# A nanobody against a cyclophilin-like protein, one step at a time

The starting design is a nanobody (VHH) that sits across helices and strands of a cyclophilin-like domain-containing protein from Microbacterium. Every structure and binding effect described here is computed, not measured.

Target sequence: MVTLMLDSGHLEIVLSGAEKALAFRKRNVTLDRAAISRVQLTDDPWTWLRGVRSPGTFIPATLAIGTWRYAGGKDFAVIRKNRPGVVIDLEGDAEFQRLVLGTRHGEALVRALRVDAGDDPTDVVELASS

Starting nanobody: EVQVVESGGGLVQPGGSLRLSCAASGFSSSYEVNSYGWYRQAPGNQHERVAIINIGGKTTYPDSVKGRFTISRDNAKNTGYLQMNSLKSEDTAVYYCATQLIDSNYNLEKYWGQGTQVTVSS

The two are predicted to dock like this:
Amino acid sequence: MVTLMLDSGHLEIVLSGAEKALAFRKRNVTLDRAAISRVQLTDDPWTWLRGVRSPGTFIPATLAIGTWRYAGGKDFAVIRKNRPGVVIDLEGDAEFQRLVLGTRHGEALVRALRVDAGDDPTDVVELASS
Amino acid sequence: EVQVVESGGGLVQPGGSLRLSCAASGFSSSYEVNSYGWYRQAPGNQHERVAIINIGGKTTYPDSVKGRFTISRDNAKNTGYLQMNSLKSEDTAVYYCATQLIDSNYNLEKYWGQGTQVTVSS
Repeated sequence: MVTLMLDSGHLEIVLSGAEKALAFRKRNVTLDRAAISRVQLTDDPWTWLRGVRSPGTFIPATLAIGTWRYAGGKDFAVIRKNRPGVVIDLEGDAEFQRLVLGTRHGEALVRALRVDAGDDPTDVVELASS
Repeated sequence: EVQVVESGGGLVQPGGSLRLSCAASGFSSSYEVNSYGWYRQAPGNQHERVAIINIGGKTTYPDSVKGRFTISRDNAKNTGYLQMNSLKSEDTAVYYCATQLIDSNYNLEKYWGQGTQVTVSS
């Protein structure tokens, strides 16, 4: 399960070393929190995938991790088995137009977005519990 | 139906001031306005973010307006404001407000207004 770190300006999707390898990425995914246009909780993140994997790892019903490309841009996905998730849409010149994340902490993310996080990145679970 | 309505635009001389308002309505009291943002777009240009205010009142500005523009919010009225001082001809644009709302089911969605024209001219 990815760790979600929030500060006053950014949301960071922290990938493990294995997750970075499977996604063909060297760095975490960082979003401008003001560019978030929609956050939706879902019981089935698999239905939100669009386009084709390029690059990444895809094992049907088991794992989707990496970049999905289509005519309008690209999305980032981290989906495992039957895990529920959160779908984050972005606007502007963001690297990704959508993130599809398998996590039980989607509610915690939205609760954390309600607080004025400090300049030091903090886990959304910790922010949501305060 | 959620509505976001800007007001306060108009014609002003260089060096003058305007205050823009952004009223968010059409949602129940269980919803919460998470942030207000002001953006502007002049003909032929990409839109530019000029101010953001988060739910806790933290503000962010690009260098082009820092020190001249001030964003604020009145949570009781679900209204955000942009105070624009020392206006220059380069500030001429359509100004848009965007709001992030969080509903009672923990969905977040951004809504845009239609824009208000600001013209800085002699």

Numbering is sequential along each chain and follows no antibody scheme. The binder's CDR3 pairs its backbone with target S37 and V39 and rests against V110, R111 and R114. CDR1 and CDR2 also reach target R114, while framework residues meet target D32 and E91. Each step mutates the incumbent, the best design so far.

## Step 1: G56->K and L108->E

Binder G56 in CDR2 grazes target D116, while L108 in CDR3 lies against target V39 and shares a backbone hydrogen bond with it. Is the variant with G56->K and L108->E predicted to be a tighter or a looser binder than the incumbent?

Far looser, so the start stays. The model cannot place this variant reliably. A carboxylate beside a valine is a plausible cause, but the two mutations are not tested apart.

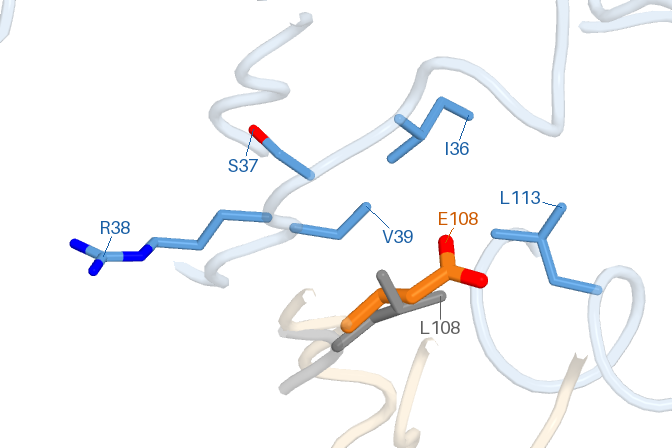
L108->E, with the variant laid onto the earlier pose near target I36, V39 and L113; the old side chain is gray, the new one orange and target residues blue. In every panel, a dashed line is a polar contact in that particular model; a bond that most other predictions lack is treated as absent in the text.

## Step 2: N34->E and I55->L

Binder N34 in CDR1 hydrogen-bonds to the backbone of target L113, and I55 in CDR2 leans on target R114 and V115. Is pairing N34->E with I55->L bad news for binding?

Yes, predicted binding suffers badly, and both are dropped. No dependable pose emerges. Glutamate cannot donate a hydrogen bond as asparagine does, though leucine's different shape may also matter.

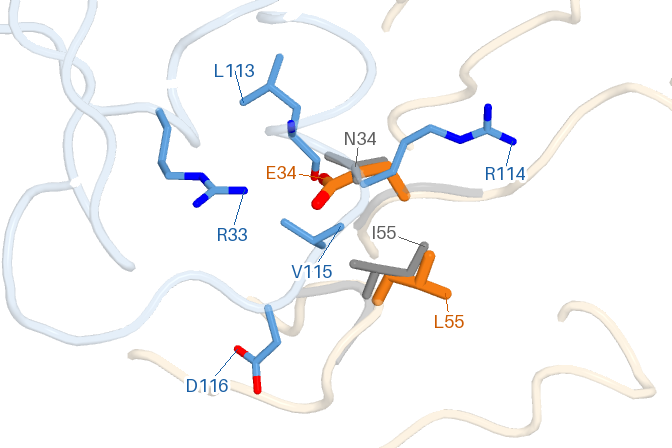
N34->E and I55->L near target R33, L113, R114 and V115.

## Step 3: N107->T

Binder N107 in CDR3 only brushes target V39, Q40 and L41. Is the N107->T variant computed to be a stronger binder than the incumbent?

Yes, stronger, and it becomes the incumbent. T107 lightly touches target V39 and V110, and neighboring binder Y106 gains contact with target L41. The branched threonine may steady the loop in a shape that seats the tyrosine better.

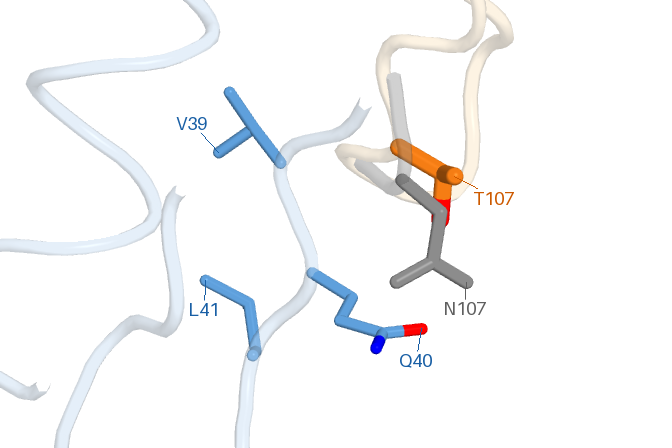
N107->T beside target V39, Q40 and L41.

## Step 4: K58->L

Binder K58 in CDR2 rests on target S8, hydrogen-bonds to it and forms a salt bridge with target D119. In the model, does K58->L tighten or loosen the complex?

It loosens it greatly, so K58 stays. Leucine still touches S8 but makes neither polar interaction, which suggests that these polar target loops are poorly served by hydrocarbon alone.

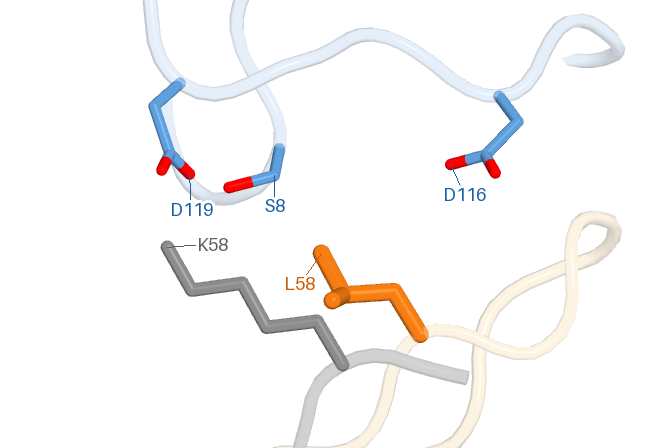
K58->L with target S8, D116 and D119.

## Step 5: D103->S

Binder D103 in CDR3 has only glancing contact with target R114. Would the D103->S variant be preferred over the incumbent?

Yes, it is predicted to bind better and is carried forward. Serine touches R114 just as faintly, so the contacts do not explain the gain.

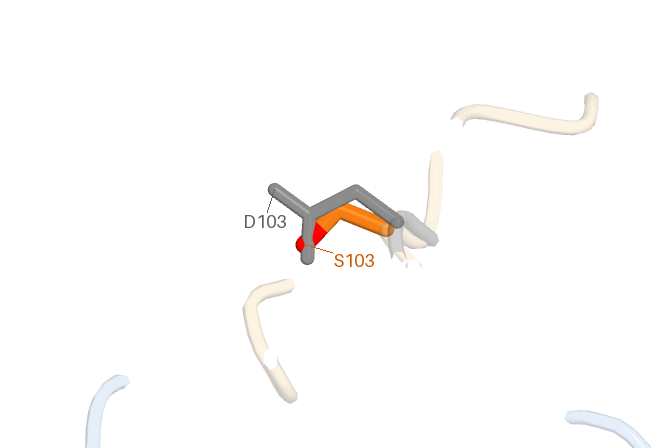
D103->S, with no target residue close enough to be drawn.

## Step 6: I102->D

Binder I102 in CDR3 nestles against V110, L113 and R114 on a target helix. Should we expect I102->D to give a tighter or a looser binder?

Much looser, and I102 is kept. The model finds no convincing arrangement for the pair. Burying a charge against valine and leucine probably costs more than any attraction to R114 could repay.

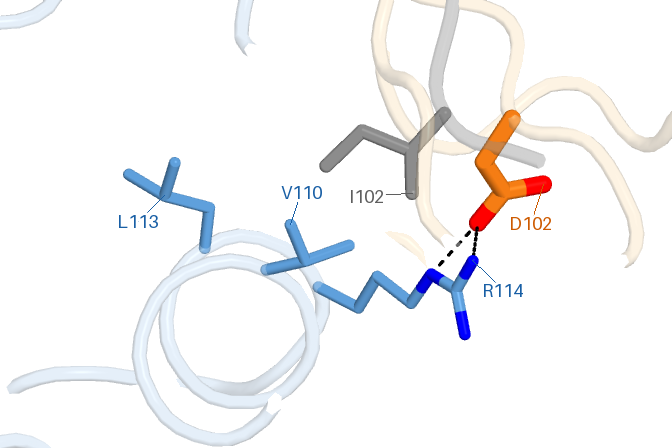
I102->D facing target V110, L113 and R114.

## Step 7: K110->T

Binder K110 in CDR3 hydrogen-bonds to the backbone of target A34 and pairs its own backbone with target S37. It also lies against S37 and E91, forming a salt bridge with the latter. Does K110->T spell trouble for binding?

Yes, predicted binding falls steeply, and the incumbent stands. The variant has no trustworthy pose. Threonine is short and neutral, so it presumably cannot replace lysine's reach or charge.

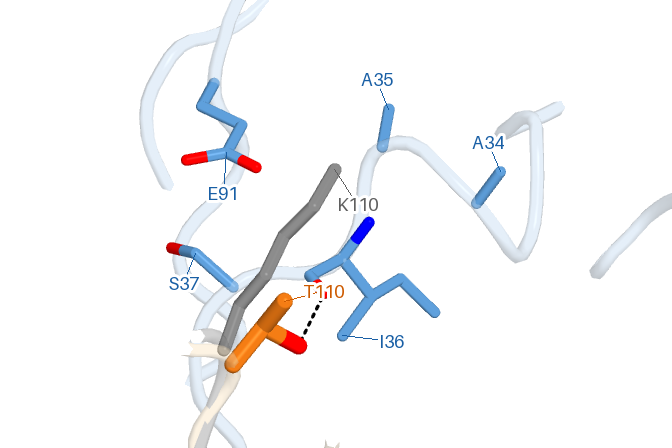
K110->T near target A34, S37 and E91.

## Step 8: G56->F

Binder G56, which has no side chain, sits at the edge of contact with target D116. Is the G56->F variant modelled as a stronger binder than the incumbent?

No, far weaker, so glycine remains. The ring settles on target R114 and V115, but binder L108 loses target I36, and binder W112 loses its packing and hydrogen bond with target E91. Making room for the ring seems to disturb distant parts of the interface.

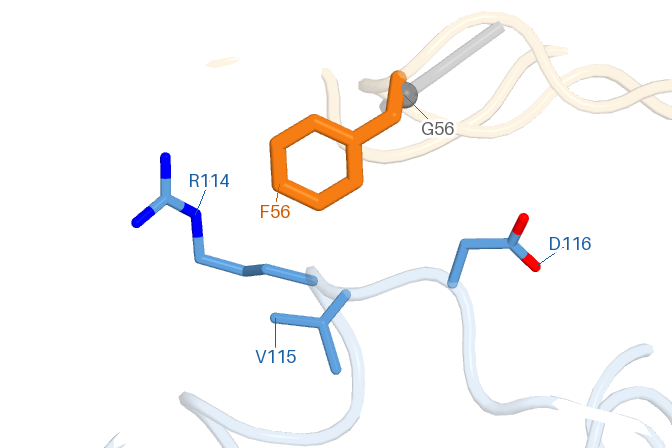
G56->F near target R114, V115 and D116, with the old binder laid onto the new pose.

## Step 9: K110->N

Binder K110 still links target A34, S37 and E91. Does K110->N tighten or loosen the computed complex?

It loosens it sharply and is discarded. Asparagine keeps the backbone pairing with S37 and bonds to the backbone of target I36, but gives up A34 and E91. The pose shifts: binder N34 and Q100 gain contacts with target R114 and L113, while binder R49, I52 and I55 lose target D32, A34 and R114, respectively. Together with the threonine result, this suggests that the long, positive lysine anchors the pose.

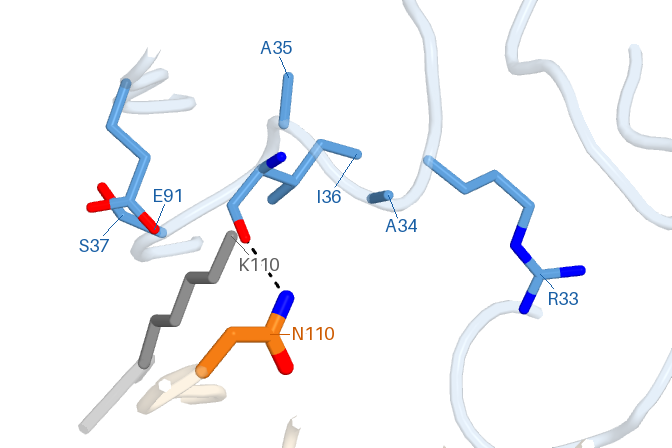
K110->N among target A34, I36, S37 and E91.

## Step 10: L108->Y

In the incumbent, binder L108 fits against target I36 and V39 and pairs with the V39 backbone. Would the L108->Y variant be the better choice for engaging the target?

No, the incumbent is predicted to bind far better and stays. The variant cannot be positioned with confidence. Tyrosine is probably too bulky for a spot where the two backbones run so close.

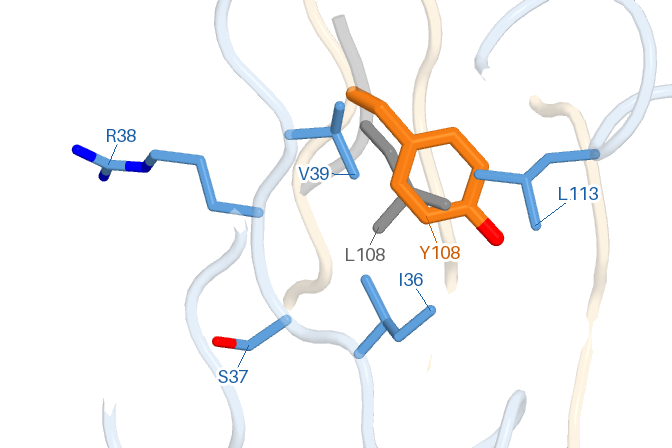
L108->Y beside target I36, V39 and L113.

## Step 11: Y106->R

Binder Y106 in CDR3 spreads over target L41, E107, V110 and R111 and hydrogen-bonds to R111. Relative to the incumbent, is predicted binding with Y106->R tighter or looser?

Looser, so Y106 stays. Arginine forms a salt bridge with target E107 but loses the ring's packing and hydrogen bond. A charge pair apparently does not make up for broad aromatic contact.

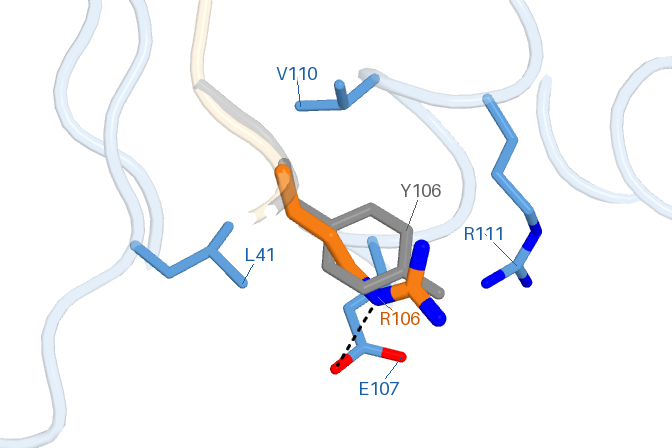
Y106->R over target L41, E107, V110 and R111.

## Step 12: L108->I

Binder L108 touches target I36 and V39, and L108->I moves its branch point without changing its size. Is that bad news for binding?

Yes, computed binding suffers heavily, and leucine is retained. Isoleucine keeps the packing and backbone bond with V39 but trades I36 for target V110 and L113, while binder I102 loses L113. With glutamate and tyrosine variants also faring poorly, the site appears to need leucine's shape as well as its nonpolar character.

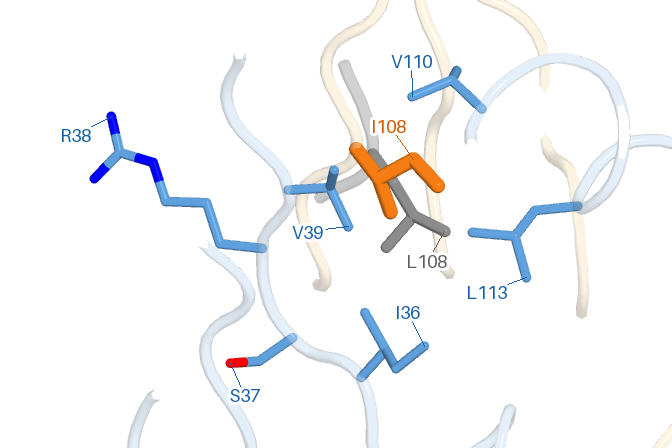
L108->I among target I36, V39, V110 and L113.

## Step 13: Y31->W and I55->R

Binder Y31 in CDR1 makes no lasting contact with the target, and I55 rests on target R114. With Y31->W and I55->R, is the variant a stronger binder than the incumbent?

Yes, it is predicted to be stronger, and both mutations are carried forward. W31 likewise has no steady contact. R55 lies against R114 despite their like charges, and the backbones of binder G56, G57 and K58 gain hydrogen bonds to target D116. Those bonds may outweigh the repulsion, but neither mutation can be credited alone.

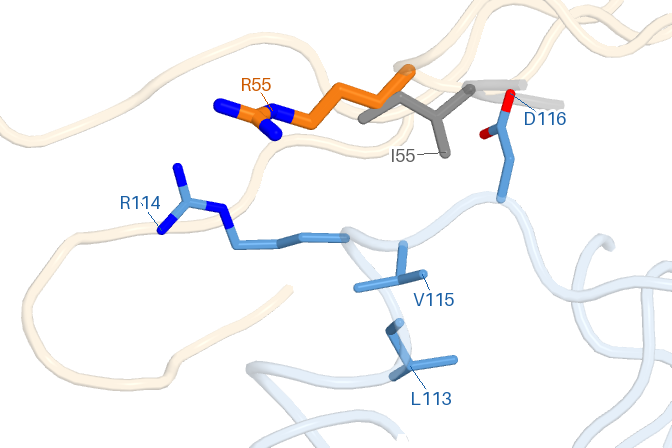
I55->R near target L113, R114, V115 and D116.

## Step 14: R55->E

Binder R55 touches target R114, placing two positive charges close together. In the model, does R55->E tighten or loosen the complex?

It loosens it greatly, so R55 stays. Glutamate touches R114 without forming a salt bridge. Binder N54 gains a hydrogen bond to target D116, but the backbone bonds from G56, G57 and K58 vanish. An acid here may be unwelcome near D116, and the loop's fit seems to matter more than the nearest charge.

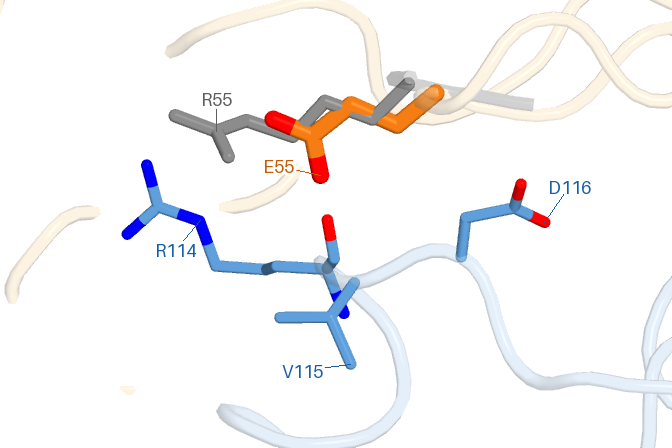
R55->E beside target R114, V115 and D116.

## Step 15: Q100->K and T107->G

Binder Q100 in CDR3 hydrogen-bonds to the backbones of target R33 and I36, while T107 skims target V39 and V110. Would a variant with Q100->K and T107->G be preferred?

No, the incumbent is expected to bind far better and is kept. Both positions retain their contacts, yet in CDR2, binder I52 loses target A34, G57 its bond to target D116, and K58 its packing against target S8. Glycine may slacken CDR3, or lysine may nudge the binder aside; this step cannot tell which.

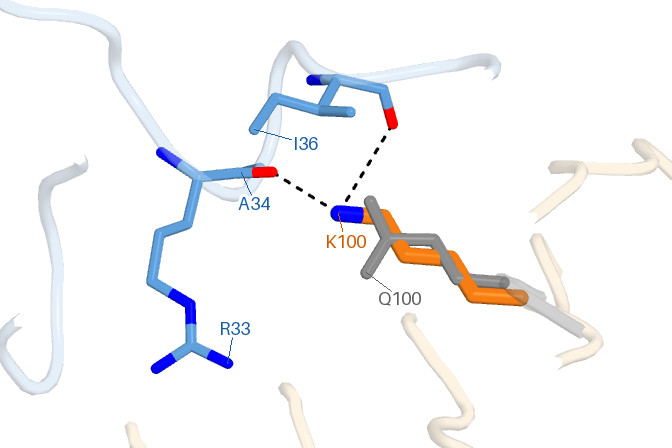
Q100->K with target R33, A34 and I36.

## Step 16: S104->R and T107->N

Binder S104 in CDR3 has no persistent target contact, and T107 lightly meets target V39 and V110. Do S104->R and T107->N make for tighter or looser predicted binding?

Far looser, and neither is adopted. R104 finds no steady partner, N107 again brushes target V39, Q40 and L41, and binder I52 loses target A34. Undoing step 3 probably contributes, though the arginine's share is unknown.

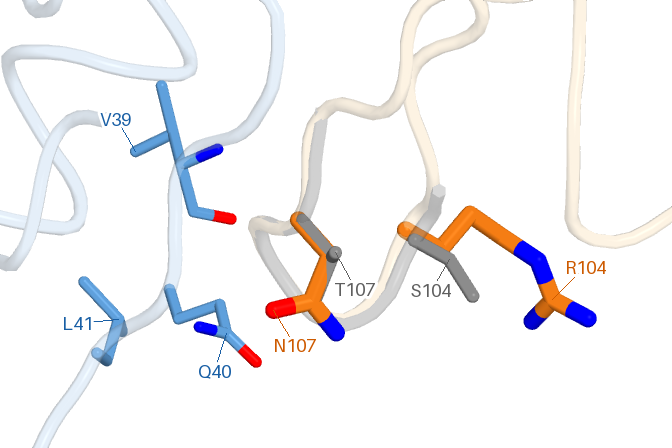
T107->N and S104->R, with target V39, Q40 and L41.

## What does this target want from a binder?

The best design is the incumbent from step 13, carrying Y31->W, I55->R, D103->S and N107->T. It has a confidently modelled interface and is predicted to bind far better than the start.

Final nanobody: EVQVVESGGGLVQPGGSLRLSCAASGFSSSWEVNSYGWYRQAPGNQHERVAIINRGGKTTYPDSVKGRFTISRDNAKNTGYLQMNSLKSEDTAVYYCATQLISSNYTLEKYWGQGTQVTVSS

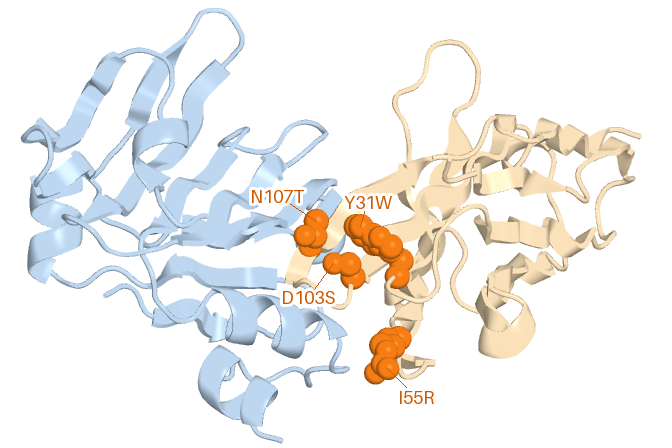
The whole final complex, with the target pale blue, the binder pale orange and side chains that differ from the start as orange spheres.

The predictions favor a CDR3 that closely fits the nonpolar surface around target I36, V39, L41, V110 and L113. On the binder, that means a hydrophobic I102, an aromatic Y106 and specifically leucine at 108. The long, positive K110 reaches target E91, and the backbones of 108 and 110 pair with the target strand. Threonine at 107 and serine at 103 are favored although they hardly touch the target.

In CDR2, the predictions favor lysine over leucine at 58, glycine over phenylalanine at 56, and arginine at 55, tested only alongside W31, with the loop's backbone bonded to target D116. Binder E32, R49 and E109 form salt bridges with target R114, D32 and R38, respectively, though no step tests their importance.

The predictions disfavor charge on the nonpolar patch, added bulk at binder 56 or 108, short neutral residues at 110 and an acid at 55. A new local contact is a poor guide when it comes at the cost of contacts elsewhere.